Researcher: The target is a DUF7793 domain-containing protein from Bacteroidota, possibly just one domain of it, and the binder is an antibody Fv.

Target sequence: MDHKMWYDTDNDILCLEFTRDYLLEDVDPVINRSIELLEGKPYRQMMIFISKTAKVENRETREKTSQAFVTANIQDVAFVGGSAANRMIAKVMLKTGAVKTQGDFFKSKENGIQWLKSKR

Starting design: VH: EVQLVQSGAEVKKPGESLKISCKGSGYTFTNLEIGWVRQMPGKGLEWMGVIDPLNSNTRYSPSFQGQVTISADKSISTAYLQWSSLKASDTAMYYCARAMLVKKRGIEGYEIAVWGKGTTVTVSS VL: QSVLTQPPSASGTPGQRVTISCSGSSSNIGSFDVYWYQQLPGTAPKLFIYRNNHRRSGVPDRFSGSKSGTSASLAISGLRSEDEADYYCAATDSSSSADVFGTGTKVTVL

The two are predicted to dock like this:
Amino acid sequence: MDHKMWYDTDNDILCLEFTRDYLLEDVDPVINRSIELLEGKPYRQMMIFISKTAKVENRETREKTSQAFVTANIQDVAFVGGSAANRMIAKVMLKTGAVKTQGDFFKSKENGIQWLKSKR
Amino acid sequence: EVQLVQSGAEVKKPGESLKISCKGSGYTFTNLEIGWVRQMPGKGLEWMGVIDPLNSNTRYSPSFQGQVTISADKSISTAYLQWSSLKASDTAMYYCARAMLVKKRGIEGYEIAVWGKGTTVTVSS
Amino acid sequence: QSVLTQPPSASGTPGQRVTISCSGSSSNIGSFDVYWYQQLPGTAPKLFIYRNNHRRSGVPDRFSGSKSGTSASLAISGLRSEDEADYYCAATDSSSSADVFGTGTKVTVL
Repeated sequence: MDHKMWYDTDNDILCLEFTRDYLLEDVDPVINRSIELLEGKPYRQMMIFISKTAKVENRETREKTSQAFVTANIQDVAFVGGSAANRMIAKVMLKTGAVKTQGDFFKSKENGIQWLKSKR
Repeated sequence: EVQLVQSGAEVKKPGESLKISCKGSGYTFTNLEIGWVRQMPGKGLEWMGVIDPLNSNTRYSPSFQGQVTISADKSISTAYLQWSSLKASDTAMYYCARAMLVKKRGIEGYEIAVWGKGTTVTVSS
Repeated sequence: QSVLTQPPSASGTPGQRVTISCSGSSSNIGSFDVYWYQQLPGTAPKLFIYRNNHRRSGVPDRFSGSKSGTSASLAISGLRSEDEADYYCAATDSSSSADVFGTGTKVTVL
């Protein structure tokens, strides 16, 4: 798994950036690292940066990811991307399984941060 | 319980090679980075560098770039610090530490909360 | 190789307040969070204060951190004999693209 993950200490948000397509094999490493990075943190919030060309591999990957948000007790997810196609794919991923996790889509990082903070 | 178990004390001569180890347990080793810190006798702490054990990406402090090699073997949950040719000035305590990547103002840094007990390295004729 | 400067020593009697300064620049303390570590004699460092002023779980509330401008401070109120240790500040330094530790302060309880 070569996607980039870090904790944003300015905003108290776990961040994930896709460096390539998001595959089924990425789901477990990403969620396991999310659990570690969120331990002891004040919020259960995540921001995911979607490049214009990165894709989620298939429906199984989307479904496993949605369930992983629930398993990791991630409450809010902001998707930040540059293209409408990327935002459409992310909308499908959120609706596939995770009724407890809130999600929305933003063109800019700043709007995503503002939305996440509004959920606190 | 999260632990970092370091290899035993080393007594070496100048010019010899050395590889010391740091084994992580109580967590999934590939989930967090391992950093190395030097403390020369009677001196303070010096950040040496880090490795992401999942992909072996490393980052060195400028003072240590080219002076040591940091590596990991994720199959045995172990990170390493290695010299090809020791100098007397390498005499020090070496700590490994579990590090979390953080960002502020777009700049990467690390939070260190879990430390190994250290490995003493003595280099003398 | 940016250095965070600390006084080499500080001392007090039991019950007194002791403060330890950590002086840096706009490339480190002025822009990034400060961490404080306690190192008891013969042991590894322990994280006491993270992100300027948050105590790690299990750290007594007599320890507090603060930062102003390019300087940070660790205060120990109600000094006790078990507080005798070396204390290090730490921060990210953008000019060297590395994390740096302060020079260290030995606290002695008289």

Where does the antibody sit?

Modeller: Numbering sequentially along each chain, it covers the target's N-terminal strand and adjoining loops, M1 to D12, and a helical stretch including N32, R33, E36 and L37. All structures and binding effects here are computed, not measured.

Researcher: The starting design is our first reference, the design to beat. In CDR-H3, VH M100 rests against target L37 and K41, and VH V102 against target T9. Is predicted binding lost with M100A/V102I?

Modeller: No, it's gained, and this becomes the reference. A100 only grazes L37, I102 keeps the T9 contact, and VH N31 loses a hydrogen bond to target N32 and its packing against R33. Methionine's bulk seems dispensable, but neither mutation can be credited separately.

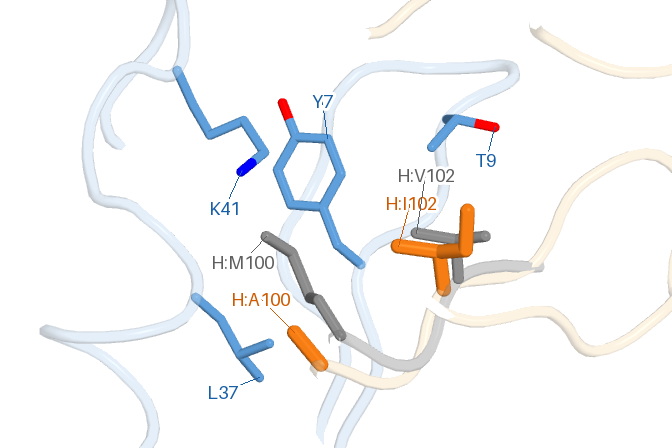
VH M100A/V102I near target T9, L37 and K41, with old side chains gray, new ones orange and target residues blue. Each close-up shows one of several predicted models, with close polar atoms joined by dashes; the discussion ignores those that don't recur across predictions.

Researcher: VL R51, in CDR-L2, touches target T9 and forms a salt bridge with D12. Is predicted binding lower or higher after R51S?

Modeller: Much lower, with no reliable pose. Serine has neither arginine's reach nor its charge, so it probably leaves D12 without a partner.

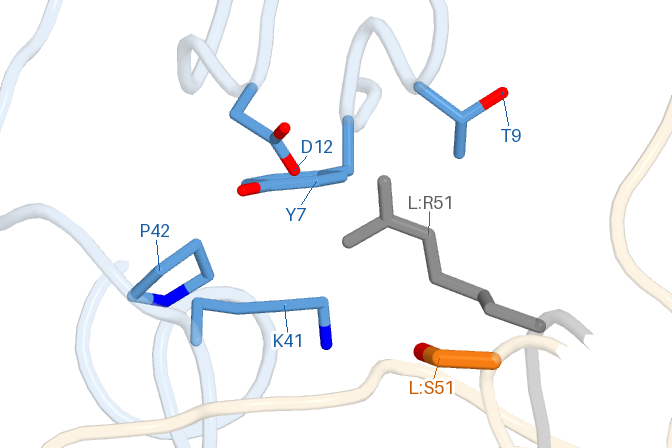
VL R51S overlaid on the earlier pose, near target Y7, T9 and D12.

Researcher: VH L101 lies against target W6 and pairs its backbone with Y7, while VH I102 touches T9. True or false: relative to the reference, L101W/I102Y would favor predicted binding.

Modeller: False; it would strongly disfavor it, and the antibody's placement becomes uncertain. Large rings may crowd a loop that runs so close to the target's strand, though either could be responsible.

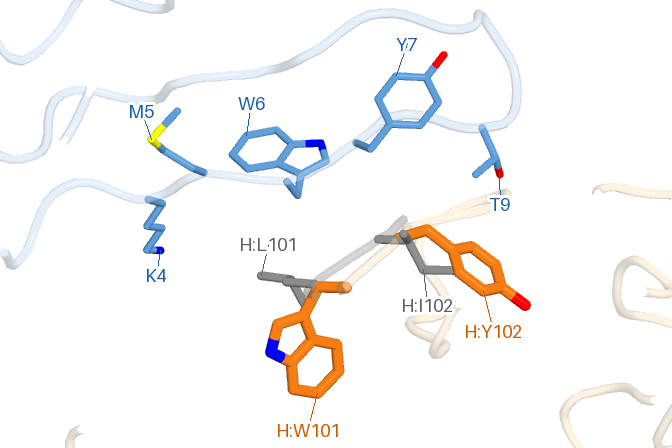
VH L101W/I102Y beside target W6, Y7 and T9.

Researcher: VH K103 leans on target W6, makes backbone hydrogen bonds with Y7 and T9, and sits near the like charge of K4. Is predicted binding lost with K103N?

Modeller: Yes, it declines sharply, and no trustworthy complex emerges. Any relief from repulsion is apparently outweighed, perhaps because asparagine is too short to lie along the tryptophan ring.

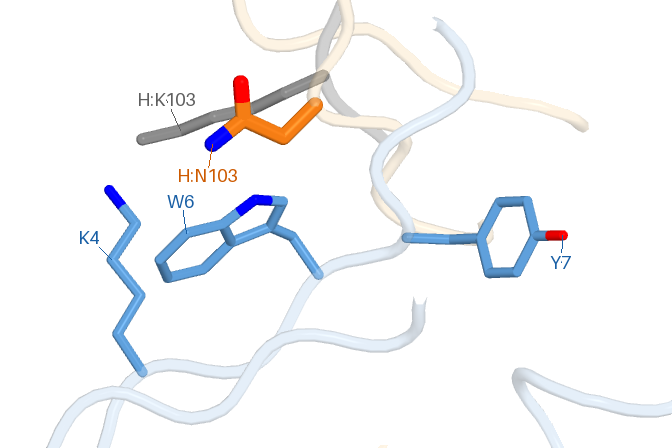
VH K103N overlaid on the earlier pose, near target K4, W6 and Y7.

Researcher: VH E108, in CDR-H3, brushes target K4, and framework residue VL Y50 brushes target G40. Is predicted binding lower or higher after VH E108P with VL Y50W?

Modeller: Far lower, without a dependable pose. Proline removes a charge and constrains the loop, while tryptophan adds bulk at the interface's edge. Either might do the damage.

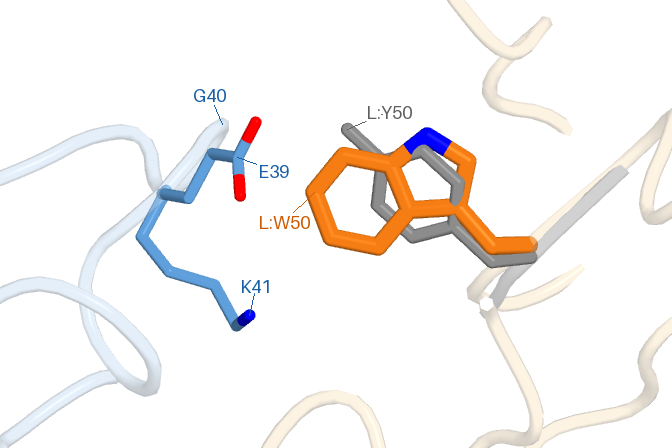
VL Y50W overlaid on the earlier pose, near target E39, G40 and K41.

Researcher: VH D52, in CDR-H2, forms a salt bridge with target R33, and VL D33, in CDR-L1, just reaches target T9. True or false: VH D52N with VL D33T would favor predicted binding.

Modeller: False; it would heavily disfavor it, leaving the pose unresolved. Asparagine keeps aspartate's shape but not its charge, so the broken salt bridge is a plausible cause, although D33T may contribute.

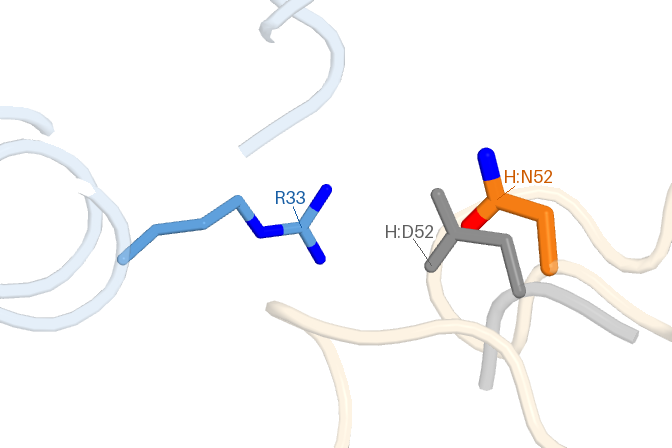
VH D52N overlaid on the earlier pose, near target R33.

Researcher: Back to VH L101, against target W6 and paired with Y7. Is predicted binding lost with L101F alone?

Modeller: Yes, it falls steeply, and the docking is unreliable. Both aromatic replacements now accompany large drops, suggesting that the space beside W6 suits a branched aliphatic side chain better than a rigid ring.

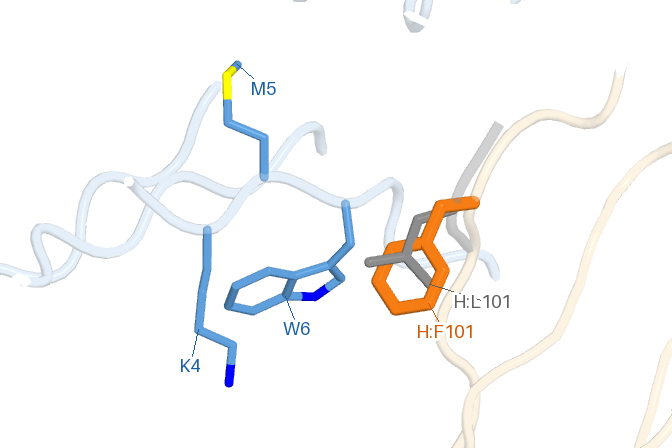
VH L101F beside target K4, M5 and W6.

Researcher: VH E108 has only that light contact with target K4. Is predicted binding lower or higher after E108T?

Modeller: Much lower, again with no settled pose. So faint a contact doesn't explain the size of the drop. Glutamate may offset nearby positive charge or support the loop's shape, and proline would disturb either role too.

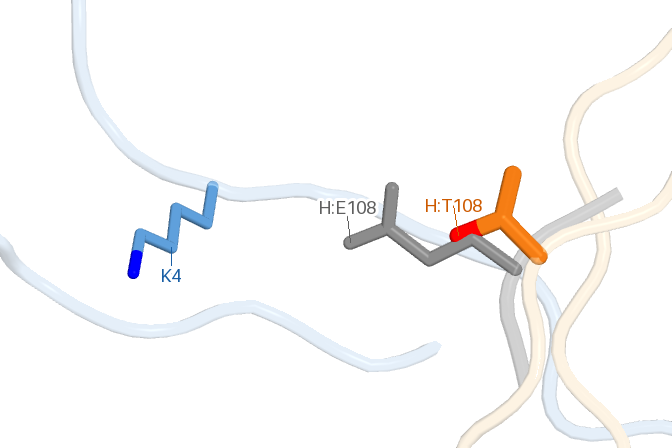
VH E108T near target K4.

Researcher: VH K103 still lies on target W6, bonded to Y7 and T9 and close to K4. True or false: K103E would favor predicted binding.

Modeller: False; it would greatly disfavor it, and no convincing arrangement appears. Glutamate could attract K4, yet it fares poorly, as asparagine does. Lysine's long chain and positive charge probably suit W6's aromatic face.

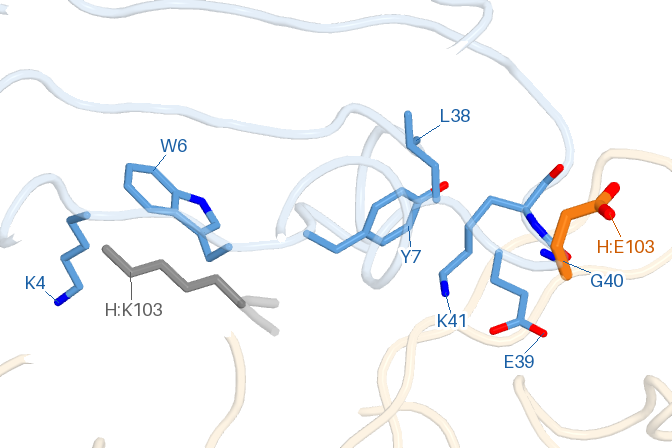
VH K103E overlaid on the earlier pose, near target K4, W6 and Y7.

Researcher: VH N31, in CDR-H1, touches target N32 and hydrogen-bonds to R33 through its backbone. VH R98, in CDR-H3, forms a salt bridge with target E36. Is predicted binding lost with N31H/R98D?

Modeller: Yes, by a wide margin, and the pose is in doubt. Aspartate would put a negative charge opposite E36, a likely source of repulsion, but histidine's share can't be separated.

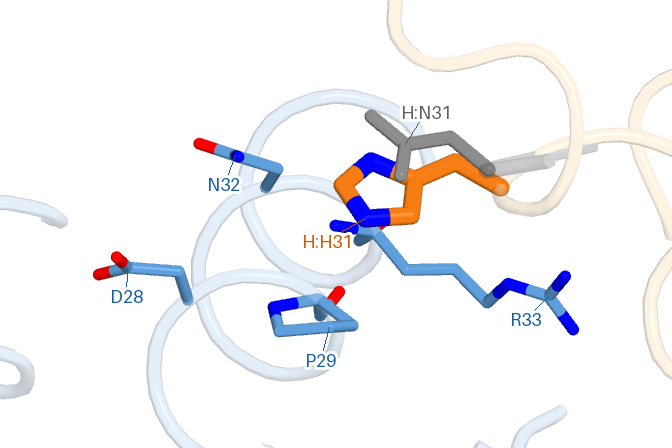
VH N31H overlaid on the earlier pose, near target P29, N32 and R33.

Researcher: VL N53, in CDR-L2, makes no consistent contact with the target. Is predicted binding lower or higher after N53K?

Modeller: Higher, so this becomes the reference. Lysine has no steady partner either, and contacts don't explain the gain. Longer-range attraction to the target's acidic residues is one possibility.

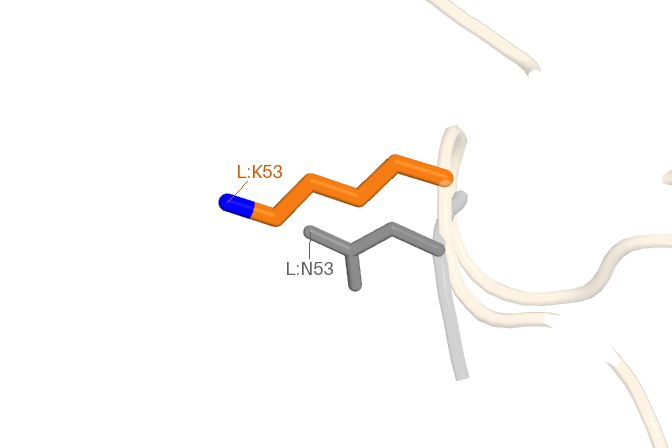
VL N53K, with no target residue close enough to draw.

Researcher: VH Y27, in CDR-H1, skims target E36, while VL F32, in CDR-L1, has no regular contact. True or false: VH Y27Q with VL F32Q would favor predicted binding.

Modeller: False; it would markedly disfavor it, with no credible placement. Little direct contact is at stake, so perhaps one of these rings helps hold the antibody's loops in shape.

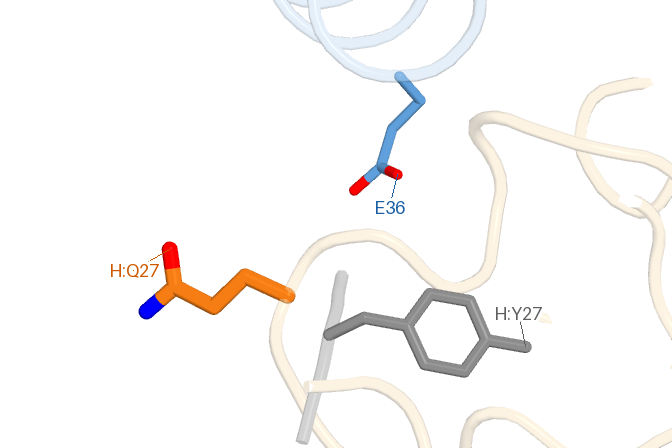
VH Y27Q overlaid on the earlier pose, near target E36.

Researcher: VH T30, in CDR-H1, hydrogen-bonds through its backbone to target R33, and in the current reference VH E108 forms a salt bridge with target K4. Is predicted binding lost with T30E/E108S?

Modeller: Yes, it drops severely, and the complex is poorly defined. Serine can't keep that salt bridge, which fits the other replacements of E108. The effect of T30E itself remains unknown.

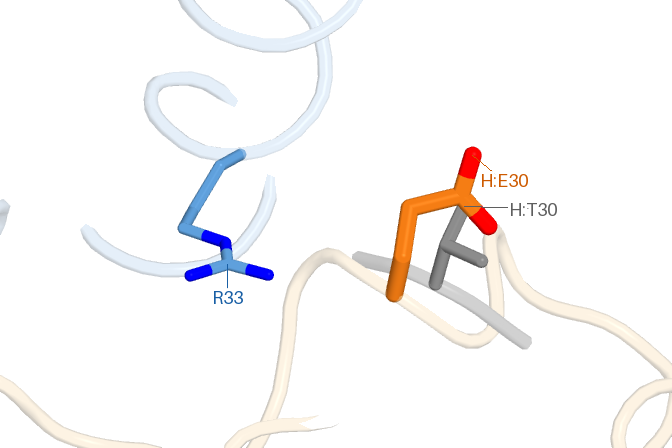
VH T30E overlaid on the earlier pose, near target R33.

Researcher: VH Y27 still skims target E36, and VL S96, in CDR-L3, has no lasting target contact. Is predicted binding lower or higher after VH Y27Q with VL S96L?

Modeller: Much higher, and this becomes the reference. Neither new residue steadily touches the target, so the benefit may be indirect and can't be assigned to one. Y27Q is tolerated here, which casts suspicion on VL F32Q in the earlier pairing.

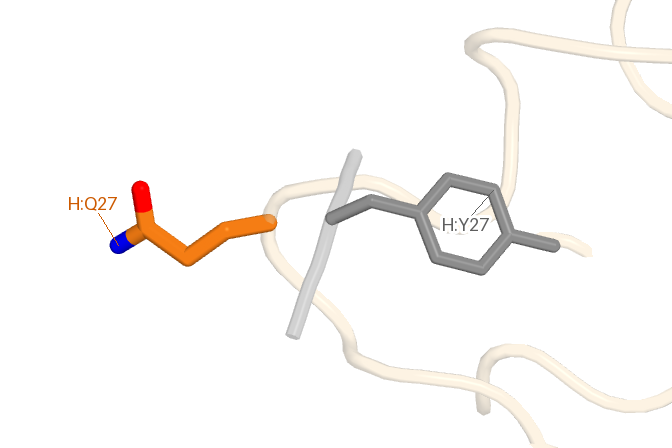
VH Y27Q, with the old binder overlaid on the new pose and no target residue close enough to draw.

Researcher: VH P53, in CDR-H2, makes no persistent target contact. True or false: P53G would favor predicted binding.

Modeller: False; it would strongly disfavor it. Glycine makes no steady contact either, but the pose shifts. VH E33 gains a salt bridge with target R33, and VH L54 meets target D2 and H3. Meanwhile VH T30 and N31 lose their backbone bonds to R33, and N31 leaves target N32. Proline's rigidity probably keeps these loops aligned with the helix.

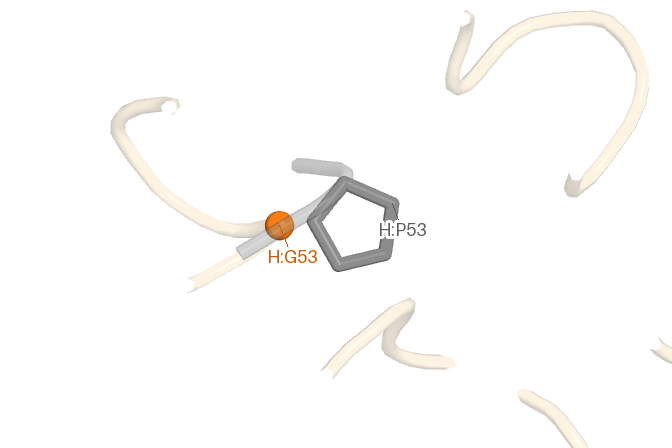
VH P53G, with the old binder overlaid on the new pose and no target residue close enough to draw.

Researcher: Which design comes out best overall?

Modeller: The one carrying VH Y27Q/M100A/V102I and VL N53K/S96L. Its modelled interface is confident, and it is predicted to bind far better than the start.

Final design: VH: EVQLVQSGAEVKKPGESLKISCKGSGQTFTNLEIGWVRQMPGKGLEWMGVIDPLNSNTRYSPSFQGQVTISADKSISTAYLQWSSLKASDTAMYYCARAALIKKRGIEGYEIAVWGKGTTVTVSS VL: QSVLTQPPSASGTPGQRVTISCSGSSSNIGSFDVYWYQQLPGTAPKLFIYRNKHRRSGVPDRFSGSKSGTSASLAISGLRSEDEADYYCAATDSSLSADVFGTGTKVTVL

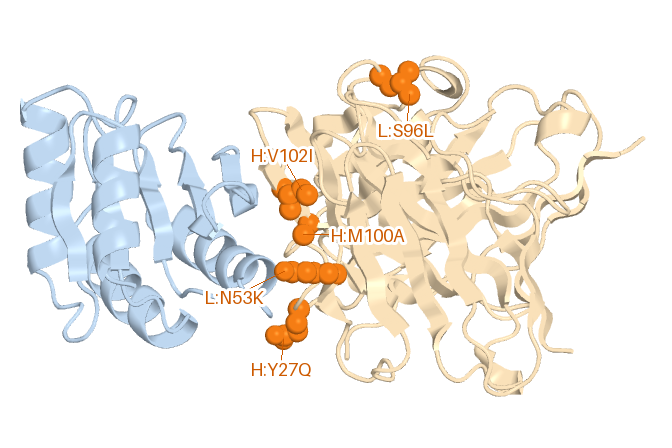
The final complex, with the target pale blue, the binder pale orange and side chains that differ from the start as orange spheres.

Researcher: What does this target want from a binder?

Modeller: The predictions favor a CDR-H3 that pairs backbones with target Y7 and T9, with leucine at VH 101 and lysine at VH 103 against W6. Isoleucine at VH 102 fits beside T9, and alanine suffices at VH 100.

They also favor complementary charges: VL R51 for target D12, and an acidic VH E108 near target K4. The final model also pairs VH D52 with target R33, VH R98 with E36, VH K104 with D10 and VH E111 with K41, though no step isolates these. Along the helix, VH T30 and N31 hold R33 through their backbones, and VH L32 covers E36 and L37.

They argue against aromatic rings at VH 101, shortening VH K103 or reversing its charge, stripping charge from VL R51 or VH E108, and loosening VH P53. Much of the predicted improvement comes from positions with little or no direct contact, so the favored approach preserves the central contacts and explores around them.